# Fitting a minibinder to a carboxymuconolactone decarboxylase-like protein

The surface this binder covers is built mostly from helices and mixes arginines and polar amides with small hydrophobic patches. It belongs to a carboxymuconolactone decarboxylase-like domain-containing protein from Actinomycetota.

Target sequence: MATDTGRALRERAQGRKAPQLQQALVDLDGRLGQWSDEFIFGDVWDGDEMSFEDRMLVAITALAATGRTNQLRNYLHGALQDGIPADKLQSALRMLVVYVGFPGAINALQELQAAVQVHERAQR

Starting minibinder, 93 residues: SMTEDELKAKYADQATEEQMDKLLNIVEAQIDKSATQNPTLDELVAAAKRAAAKTDLGFVKEEVIRDAVKRLVRELGYVRGTEDNRLKVDPDV

Folding the sequences together gives this model.
């Protein structure tokens, strides 16, 4: 079912907080919650034409470029929990120097550094 | 908000870096265990203090635990509700 697939993809993208993020969205507006499950994660994220990792990199760079720091942080933790290498994430975010300038790239790289510190300590 | 390195530097006279890493892991586990119950910061600090007391970190003062909780709550993406002061997440996709 698209709803079950959407919940699984959301959990993979946003990590173990995904059910809480979905519930918060449902509490704000029931239709936004439904569209998150069915359209966003159940449809937009559920195609073979693009790998999950590539979709993660697109989302992360877009959130970083638009300054959505809390959302960026959630996806960075999700990416590390999914096993996307930190040096790959670093290389992707470094490209933002070209497209949004040093301040935006520095902010994004600082968020990555913080997420990596948490992730690596938890692996010990 | 304090970075993890700044937190370790602030309390270097009370705990080694390795002890702080262990404390931070305990705090993260308490947040993960209880976040769906929407605890307050005070409730998280109390739970983390109890968990630390069951290890060789029982000597760690509450102020250290509180700063560790504040750091990890923010880093893990939680916010406080404006009306009830309980941890929750913002609506996001």
């Amino acid at each position: 079912m698209a709803t079950d697939t959407g919940r699984a993809l959301r959990e993979r993208a946003q990590g173990r907080k995904a059910p809480q993020l979905q519930q918060a969205l449902v509490d704000l507006d029931g239709r936004l919650g439904q569209w998150s499950d069915e359209f966003i994660f159940g449809d937009v994220w559920d195609g073979d034409e693009m790998s999950f990792e590539d979709r993660m990199l697109v989302a992360i760079t877009a959130l970083a470029a638009t300054g959505r720091t809390n959302q960026l942080r959630n996806y960075l933790h999700g990416a590390l929990q999914d096993g996307i290498p930190a040096d790959k994430l670093q290389s992707a975010l470094r490209m933002l120097v070209v497209y949004v300038g040093f301040p935006g790239a520095i902010n994004a790289l600082q968020e990555l550094q913080a997420a990596v510190q948490v992730h690596e300590r938890a692996q010990r | 908000s304090m970075t993890e390195d700044e937190l370790k530097a602030k309390y270097a006279d009370q705990a080694t870096e390795e002890q702080m890493d262990k404390l931070l892991n305990i705090v993260e586990a308490q947040i993960d265990k209880s976040a769906t119950q929407n605890p307050t910061l005070d409730e998280l600090v109390a739970a983390a203090k109890r968990a630390a007391a069951k290890t060789d970190l029982g000597f760690v003062k509450e102020e250290v635990i509180r700063d560790a909780v504040k750091r990890l709550v923010r880093e893990l993406g939680y916010v406080r509700g404006t009306e009830d002061n309980r941890l929750k997440v913002d609506p996001d996709v």

Every structure and every change in binding described here is computed by a model, and none is measured. Each candidate makes a few substitutions in the working design, the best binder so far, and is compared with it. Substituted residues always belong to the binder.

## 1. Binder positions 25, 28 and 75

Consider Asn25→Leu, Glu28→Met and Glu75→Lys. Relative to the working design, predicted affinity is sharply lowered, and the model cannot place the binder reliably.

Originally, Asn25 hydrogen-bonds to the target's Arg121, and Glu28, also in helix 2, forms salt bridges with target Arg16 and Arg121. Glu75, in helix 4, lies against target Arg73 and His77. Removing polar partners and adding positive charge plausibly suits this basic surface poorly, though no substitution can be singled out. The starting design stays.

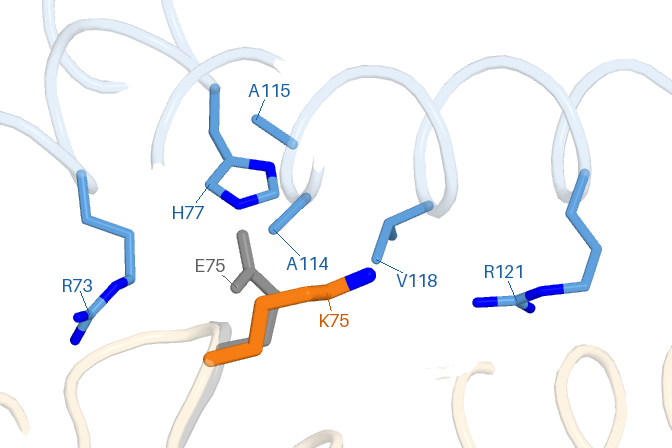
Glu75→Lys is overlaid on the earlier design's pose near target Arg73, His77 and Val118, with the old side chain gray, the new one orange and target residues blue. In every panel, a dashed line is a polar contact in that particular model; the text counts only contacts that most of the models share.

## 2. Binder positions 28, 77 and 80

The predicted affinity of the Glu28→Asp, Gly77→Ser and Arg80→Leu variant, set against the working design, comes out ahead.

The shorter Asp28 keeps the salt bridge to target Arg16, though not to Arg121. Loop residue Gly77 only grazes the target, whereas Ser77 makes a backbone hydrogen bond to target Lys17, rests against target Asn70 and hydrogen-bonds to its backbone. Position 80, in a strand, has no persistent contact either way. Anchoring the loop is a likely benefit, but the credit is shared. All three substitutions enter the working design.

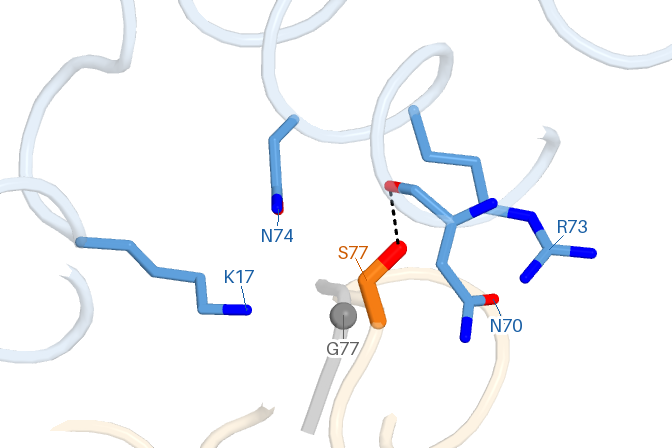
Gly77→Ser is shown with target Lys17, Asn70, Arg73 and Asn74.

## 3. Binder positions 75 and 92

In terms of predicted binding, the Glu75→Leu and Asp92→Ser variant is essentially unchanged.

Leu75 keeps the backbone hydrogen bond to target His77 and the packing on Val118. It gives up glutamate's other hydrogen bonds, but also an unfavorable approach to target Glu111. In the C-terminal loop, Ser92 retains the backbone bond to target Arg10 and loses contact with target Gln71. Gains and losses may cancel, or both may be small. Neither substitution is kept.

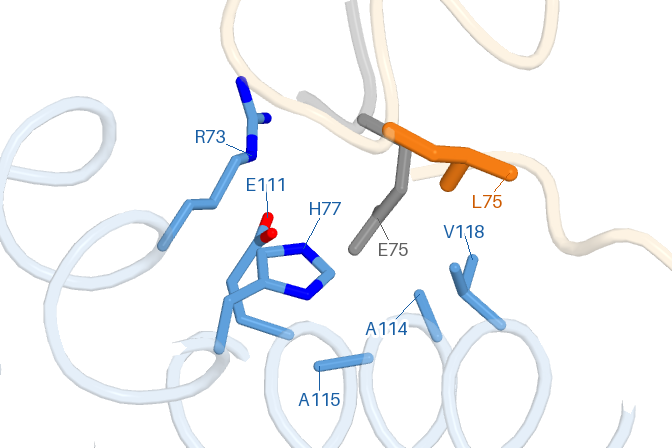
Glu75→Leu is shown with target His77, Glu111, Ala114 and Val118.

## 4. Binder positions 71 and 90

Put simply, Arg71→Gln with Asp90→Leu is predicted to make the binder hold the target more tightly.

Arg71, in helix 4, only brushes target Ala114, and its replacement makes no lasting contact. Asp90 is similarly peripheral, but Leu90 packs against target Asn70. At the other end of the binder, Thr3 and the backbone of Glu4 gain hydrogen bonds to target Gln117. The new packing may help, as may removing a positive charge near an arginine-rich surface. Both substitutions are carried forward.

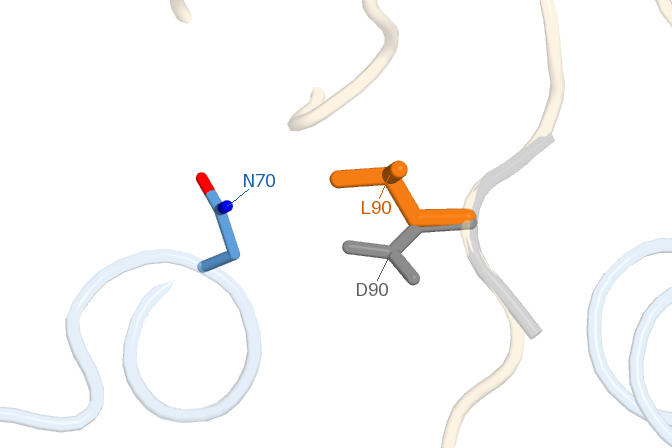
Asp90→Leu is shown beside target Asn70.

## 5. Binder positions 28, 36 and 93

Consider Asp28→Gln, Thr36→Glu and Val93→Phe. Relative to the working design, the modelled affinity is lowered.

In the working design, Asp28 now bridges both target Arg16 and Arg121. Neutral Gln28 hydrogen-bonds to Arg121 but cannot form either salt bridge. Glu36 largely loses threonine's packing on target Gln20. The terminal Phe93 keeps valine's contact with target Ile40 and adds target Leu25, yet this extra hydrophobic contact apparently fails to offset the losses in helix 2. The candidate is set aside.

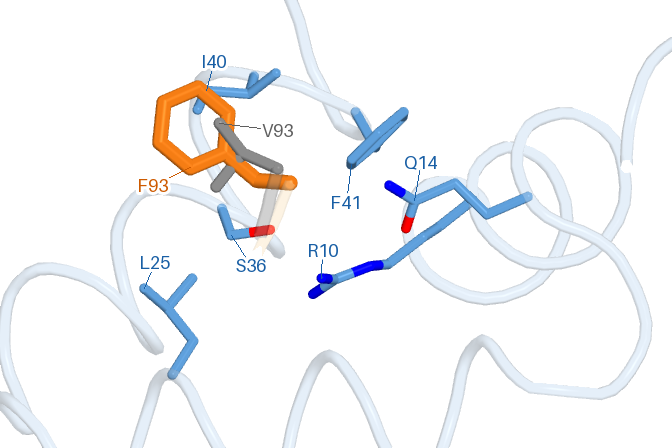
Val93→Phe is shown with target Leu25, Ser36, Ile40 and Phe41.

## 6. Binder positions 5 and 24

The computed affinity of the Asp5→Phe and Leu24→Val variant comes out far behind that of the working design.

Asp5, in helix 1, packs on target Gln117 and hydrogen-bonds to it through both side chain and backbone. Phe5 has no polar side-chain group and loses steady contact altogether. Val24 still packs on target Arg121, as leucine does. The contacts point toward position 5, although valine's weaker preference for helices could also matter. Neither substitution is adopted.

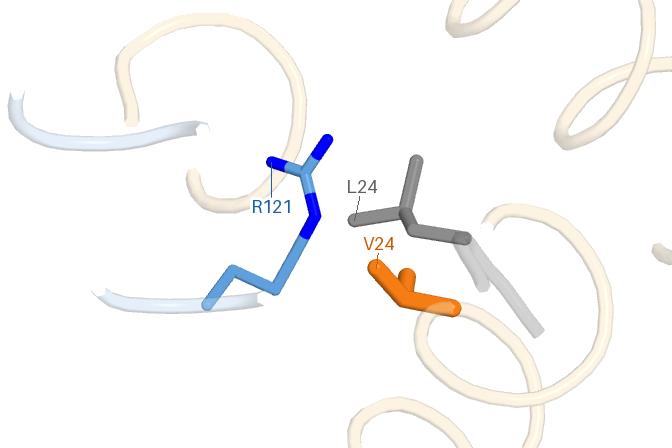
Leu24→Val is shown beside target Arg121.

## 7. Binder positions 28 and 77

As for predicted binding, the Asp28→Glu and Ser77→Gly variant is impaired.

Both positions revert to their starting residues. Glu28 makes the same salt bridges as Asp28, but Gly77 loses the hydrogen bonds to target Lys17 and Asn70. Binder Asp32 also trades its hydrogen bonds to target Gln20 for a salt bridge with Arg16. The result suggests that the Asp28 and Ser77 pair is useful in its own right, apart from Leu80, and the pair stays.

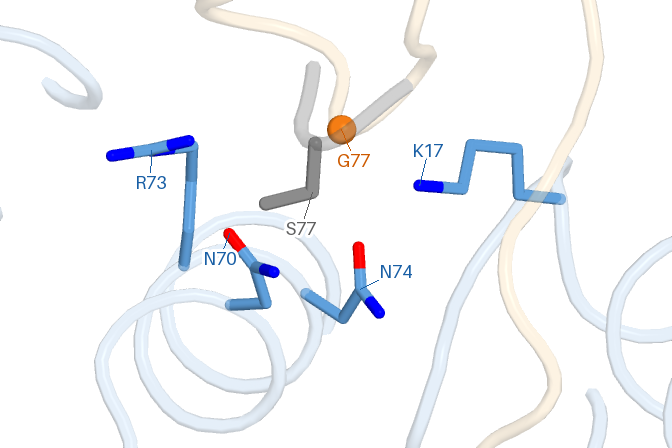
Ser77→Gly is shown with target Lys17, Asn70, Arg73 and Asn74.

## 8. Binder positions 4 and 77

In short, Glu4→Asp with Ser77→Gly is expected to make the binder stick much less tightly.

Asp4 preserves the salt bridge to target Arg121 and touches Gln117, but loses glutamate's packing on target Val118 and Arg121 and its backbone bond to Gln117. Gly77 again lets go of target Lys17 and Asn70. Two separate anchors seem to weaken together, and keeping a charge evidently need not keep the contacts around it. The working design stands.

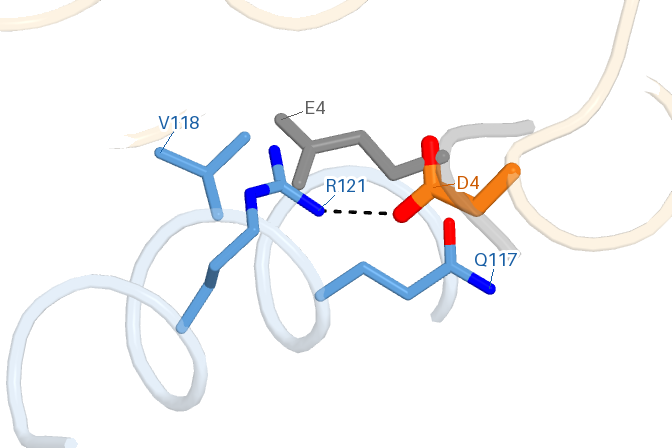
Glu4→Asp is shown with target Gln117, Val118 and Arg121.

## 9. Binder positions 35 and 75

Consider Ala35→Ser and Glu75→Phe. Predicted affinity is greatly lowered relative to the working design.

Ser35, in helix 2, adds a hydrogen bond to target Gln20, which alanine scarcely reaches. Phe75 packs on target Ala114 and Val118 and keeps only the backbone bond to His77. Nearby, binder Thr3 and Asp5 lose contacts with target Gln117. Since leucine is tolerated at 75, the ring's bulk is a more plausible problem than its lack of polarity. Both substitutions are dropped.

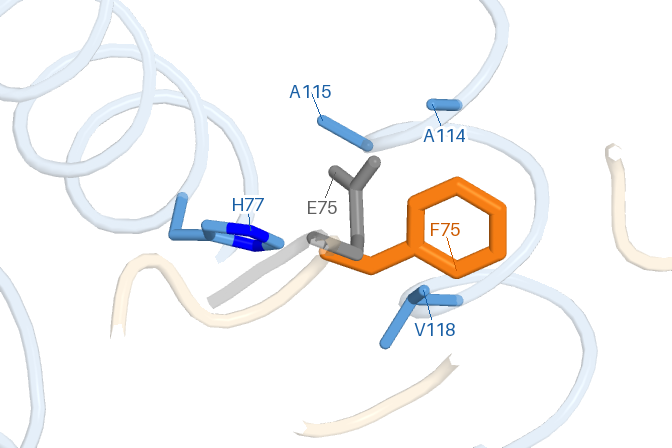
Glu75→Phe is shown with target His77, Ala114, Ala115 and Val118.

## 10. Binder positions 25 and 35

Set against the working design, the predicted affinity of the Asn25→Leu and Ala35→Asn variant comes out behind.

Leu25 can pack on target Arg121 but cannot accept a hydrogen bond from it as asparagine does. Asn35 gains both packing and a hydrogen bond at target Gln20. The lost bond to arginine may matter more, although both polar replacements at 35 also appear only in weaker candidates. The working design is retained.

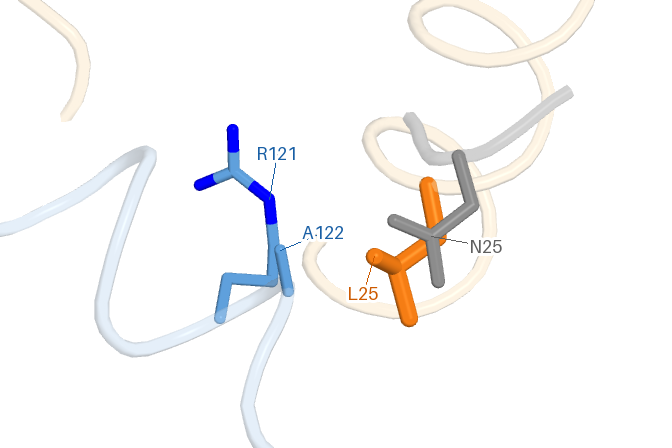
Asn25→Leu is shown with target Arg121 and Ala122.

## 11. Binder positions 32 and 92

Binding of the Asp32→His and Asp92→Ser variant is predicted to be about unchanged.

His32 keeps the backbone bond to target Gln20 and exchanges the side-chain bond for packing on target Arg16. Ser92 holds target Arg10 through its backbone but gives up hydrogen bonds to target Gln14 and Asn74 and packing on Leu21 and Gln71. Neither aspartate appears essential. Binder Thr3 and Glu4 also lose their bonds to target Gln117, so that loss need not mean a worse outcome. Nothing is carried forward.

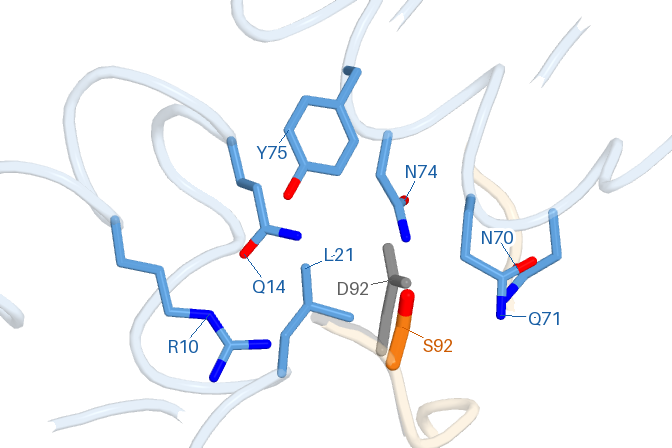
Asp92→Ser is shown with target Arg10, Gln14, Leu21, Gln71 and Asn74.

## 12. Binder positions 72 and 92

Put simply, Leu72→Ile with Asp92→Arg makes the binder stick far less tightly in the model.

Position 72, in helix 4, makes only glancing contact with either side chain. Arg92 keeps the backbone bond to target Arg10 and packs on target Asn70 and Gln71, but loses the bonds to Gln14 and Asn74. Serine loses those too without apparent cost, so arginine's size or positive charge is the likelier difficulty. An effect of isoleucine on the helix cannot be excluded. The candidate is discarded.

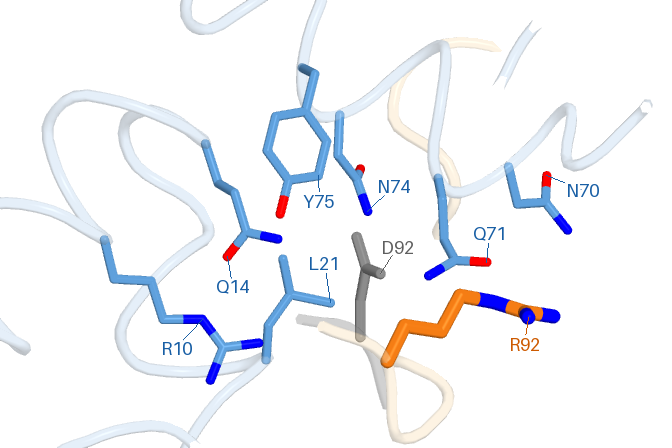
Asp92→Arg is shown with target Arg10, Gln14, Asn70, Gln71 and Asn74.

## 13. Binder positions 24, 89 and 93

Consider Leu24→Asp, Val89→Trp and Val93→Trp. Expected affinity is steeply lowered, and no dependable bound arrangement emerges.

In the working design, Leu24 packs on target Arg121, Val89 on target Gln20, Leu21 and Ala24, and Val93 on target Ile40. The candidate puts a charge at the first site and very large rings at the others. Crowding or lost hydrophobic packing is plausible, but there are no new contacts to inspect. The original residues stay.

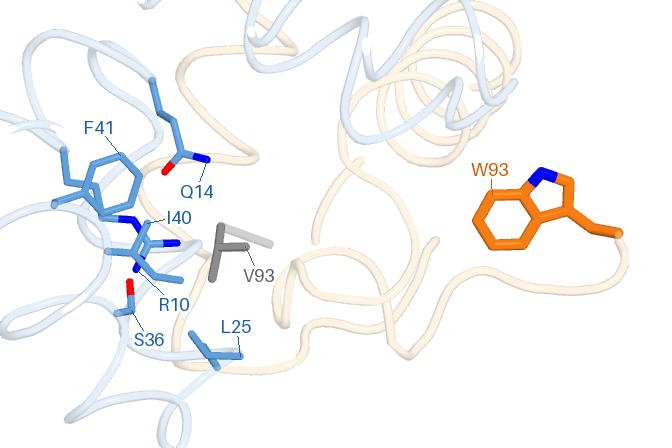
Val93→Trp is overlaid on the earlier design's pose near target Leu25, Ile40 and Phe41.

## 14. Binder positions 74 and 89

The modelled affinity of the Arg74→Ile and Val89→Leu variant falls far behind that of the working design.

Ile74, in helix 4, keeps the backbone bond to target Arg73. Leu89 still packs on target Gln20 and Leu21 but loses Ala24, while binder Asp32 loses its bonds to Gln20. Valine's compact shape may fit best, though these modest changes do not fully explain so large a drop. Neither substitution is kept.

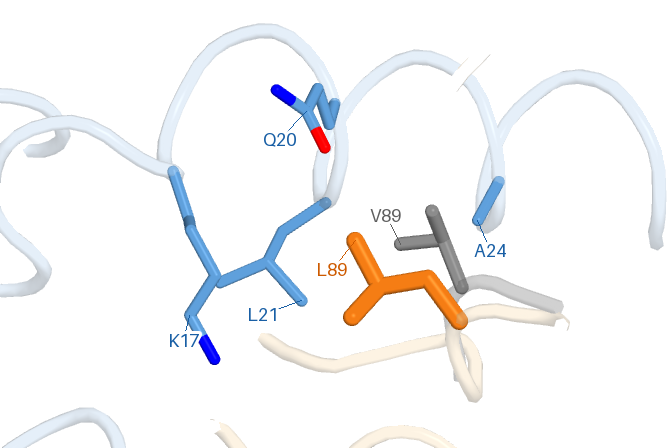
Val89→Leu is shown with target Lys17, Gln20, Leu21 and Ala24.

## 15. Binder positions 28, 72 and 75

In predicted binding, the Asp28→Glu, Leu72→Asp and Glu75→Arg variant is severely impaired.

Glu28 preserves its salt bridges, and Asp72 turns a glancing contact into a salt bridge with target Arg121. Arg75 packs on and hydrogen-bonds to target Ala114 and Gln117, but brings positive charge close to Arg121. That repulsion, or the loss of leucine's packing within the binder, may outweigh the added contacts. The working design is unchanged.

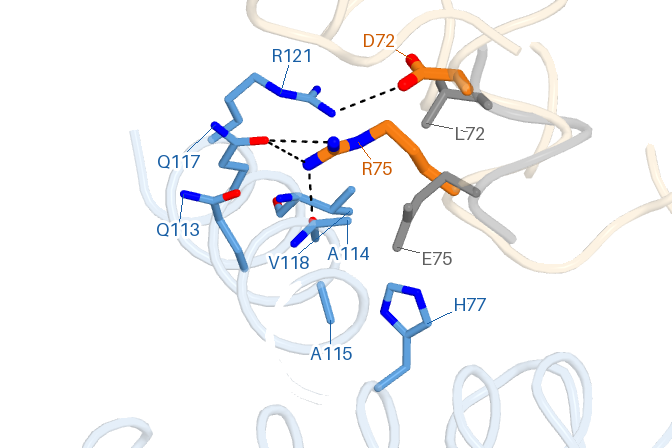
Glu75→Arg and Leu72→Asp are shown with target His77, Ala114, Gln117, Val118 and Arg121.

## 16. Binder positions 56 and 75

In short, Asp56→Gly with Glu75→Leu is predicted to make the binder stick more tightly.

Loop position 56 has no steady target contact before or after. Leu75 again keeps the His77 backbone bond and Val118 packing on the target while removing the charge near Glu111. Binder Asp28 gains packing on target Arg121, and Ser77 shifts its packing from target Asn70 to Arg73. Leu75 gives no net gain in candidate 3, so the benefit may depend on Gly56, on keeping Asp92, or on the substitutions adopted since. Both changes join the working design.

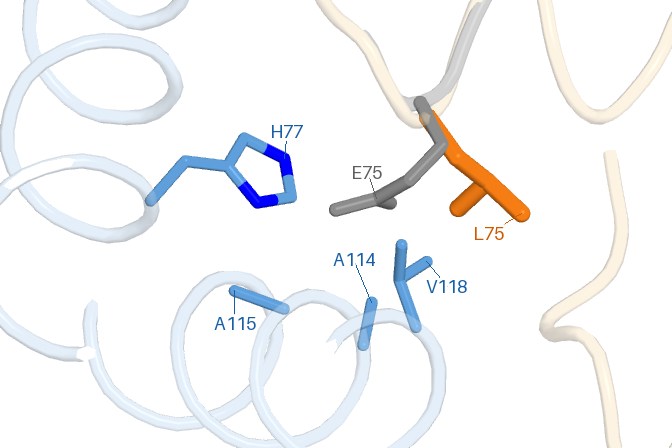
Glu75→Leu is shown with target His77, Ala114, Ala115 and Val118.

## 17. Binder positions 28 and 77

Consider Asp28→Glu and Ser77→Gly in this new background. Predicted affinity is greatly lowered.

Glu28 keeps its salt bridges but loses the packing on target Arg121. Gly77 makes backbone bonds to target Lys17 and Asn70 this time, but lacks serine's packing on Arg73. Binder Arg74 loses its bond to target Arg73, and Asp32 again leaves target Gln20. The pair seems to help position its neighbors, and Asp28 and Ser77 remain.

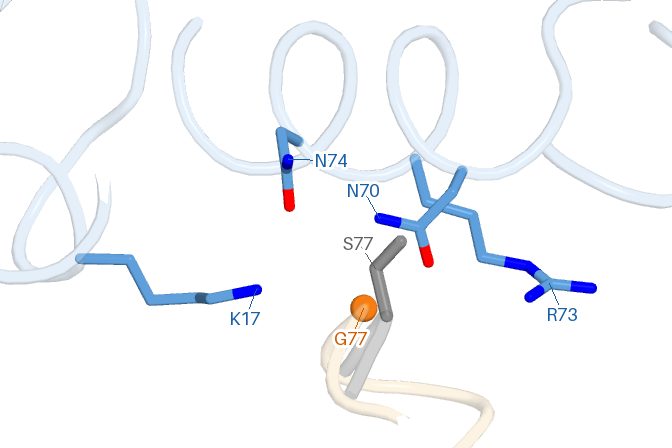
Ser77→Gly is shown among target Lys17, Asn70, Arg73 and Asn74.

## What the predictions favor

The best design is candidate 16, with a confidently modelled interface and much stronger predicted binding than the start. It carries Glu28→Asp, Asp56→Gly, Arg71→Gln, Glu75→Leu, Gly77→Ser, Arg80→Leu and Asp90→Leu.

Final sequence: SMTEDELKAKYADQATEEQMDKLLNIVDAQIDKSATQNPTLDELVAAAKRAAAKTGLGFVKEEVIRDAVKQLVRLLSYVLGTEDNRLKVLPDV

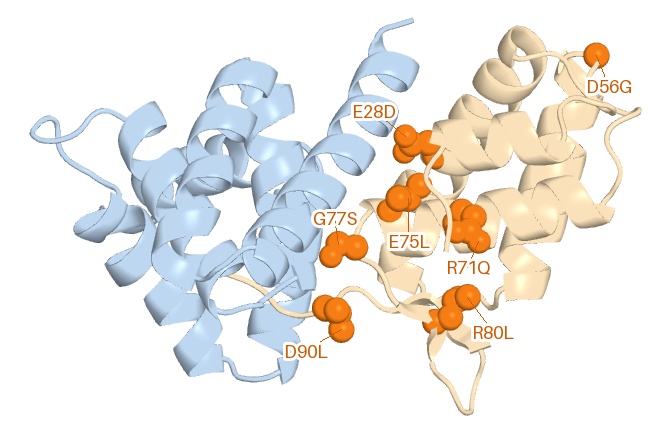
The final complex is shown with the target pale blue, the binder pale orange and side chains that differ from the start as orange spheres.

Because substitutions come in groups, the preference at any one position is an inference. Around the target's Arg16, Gln117 and Arg121, the predictions favor acidic and polar partners: binder Glu4, Asp5, Asn25 and Asp28, with Leu24 supplying packing. At the center, they favor a medium-sized aliphatic residue at binder position 75 against target Val118, and serine at 77 to hold target Lys17 and Asn70.

The binder's C-terminal loop supplies aliphatic packing, with Val89 on target Leu21 and Ala24, Leu90 on target Asn70, and Val93 on target Ile40. The unvaried Pro91 rests on target Leu25 and Leu28. Position 92 bonds to target Arg10 through its backbone and accepts a small polar side chain, either aspartate or serine.

The predictions disfavor positive charge at binder positions 75 and 92, large aromatic rings at 5, 75, 89 and 93, loss of the acid at 28, and a return to glycine at 77.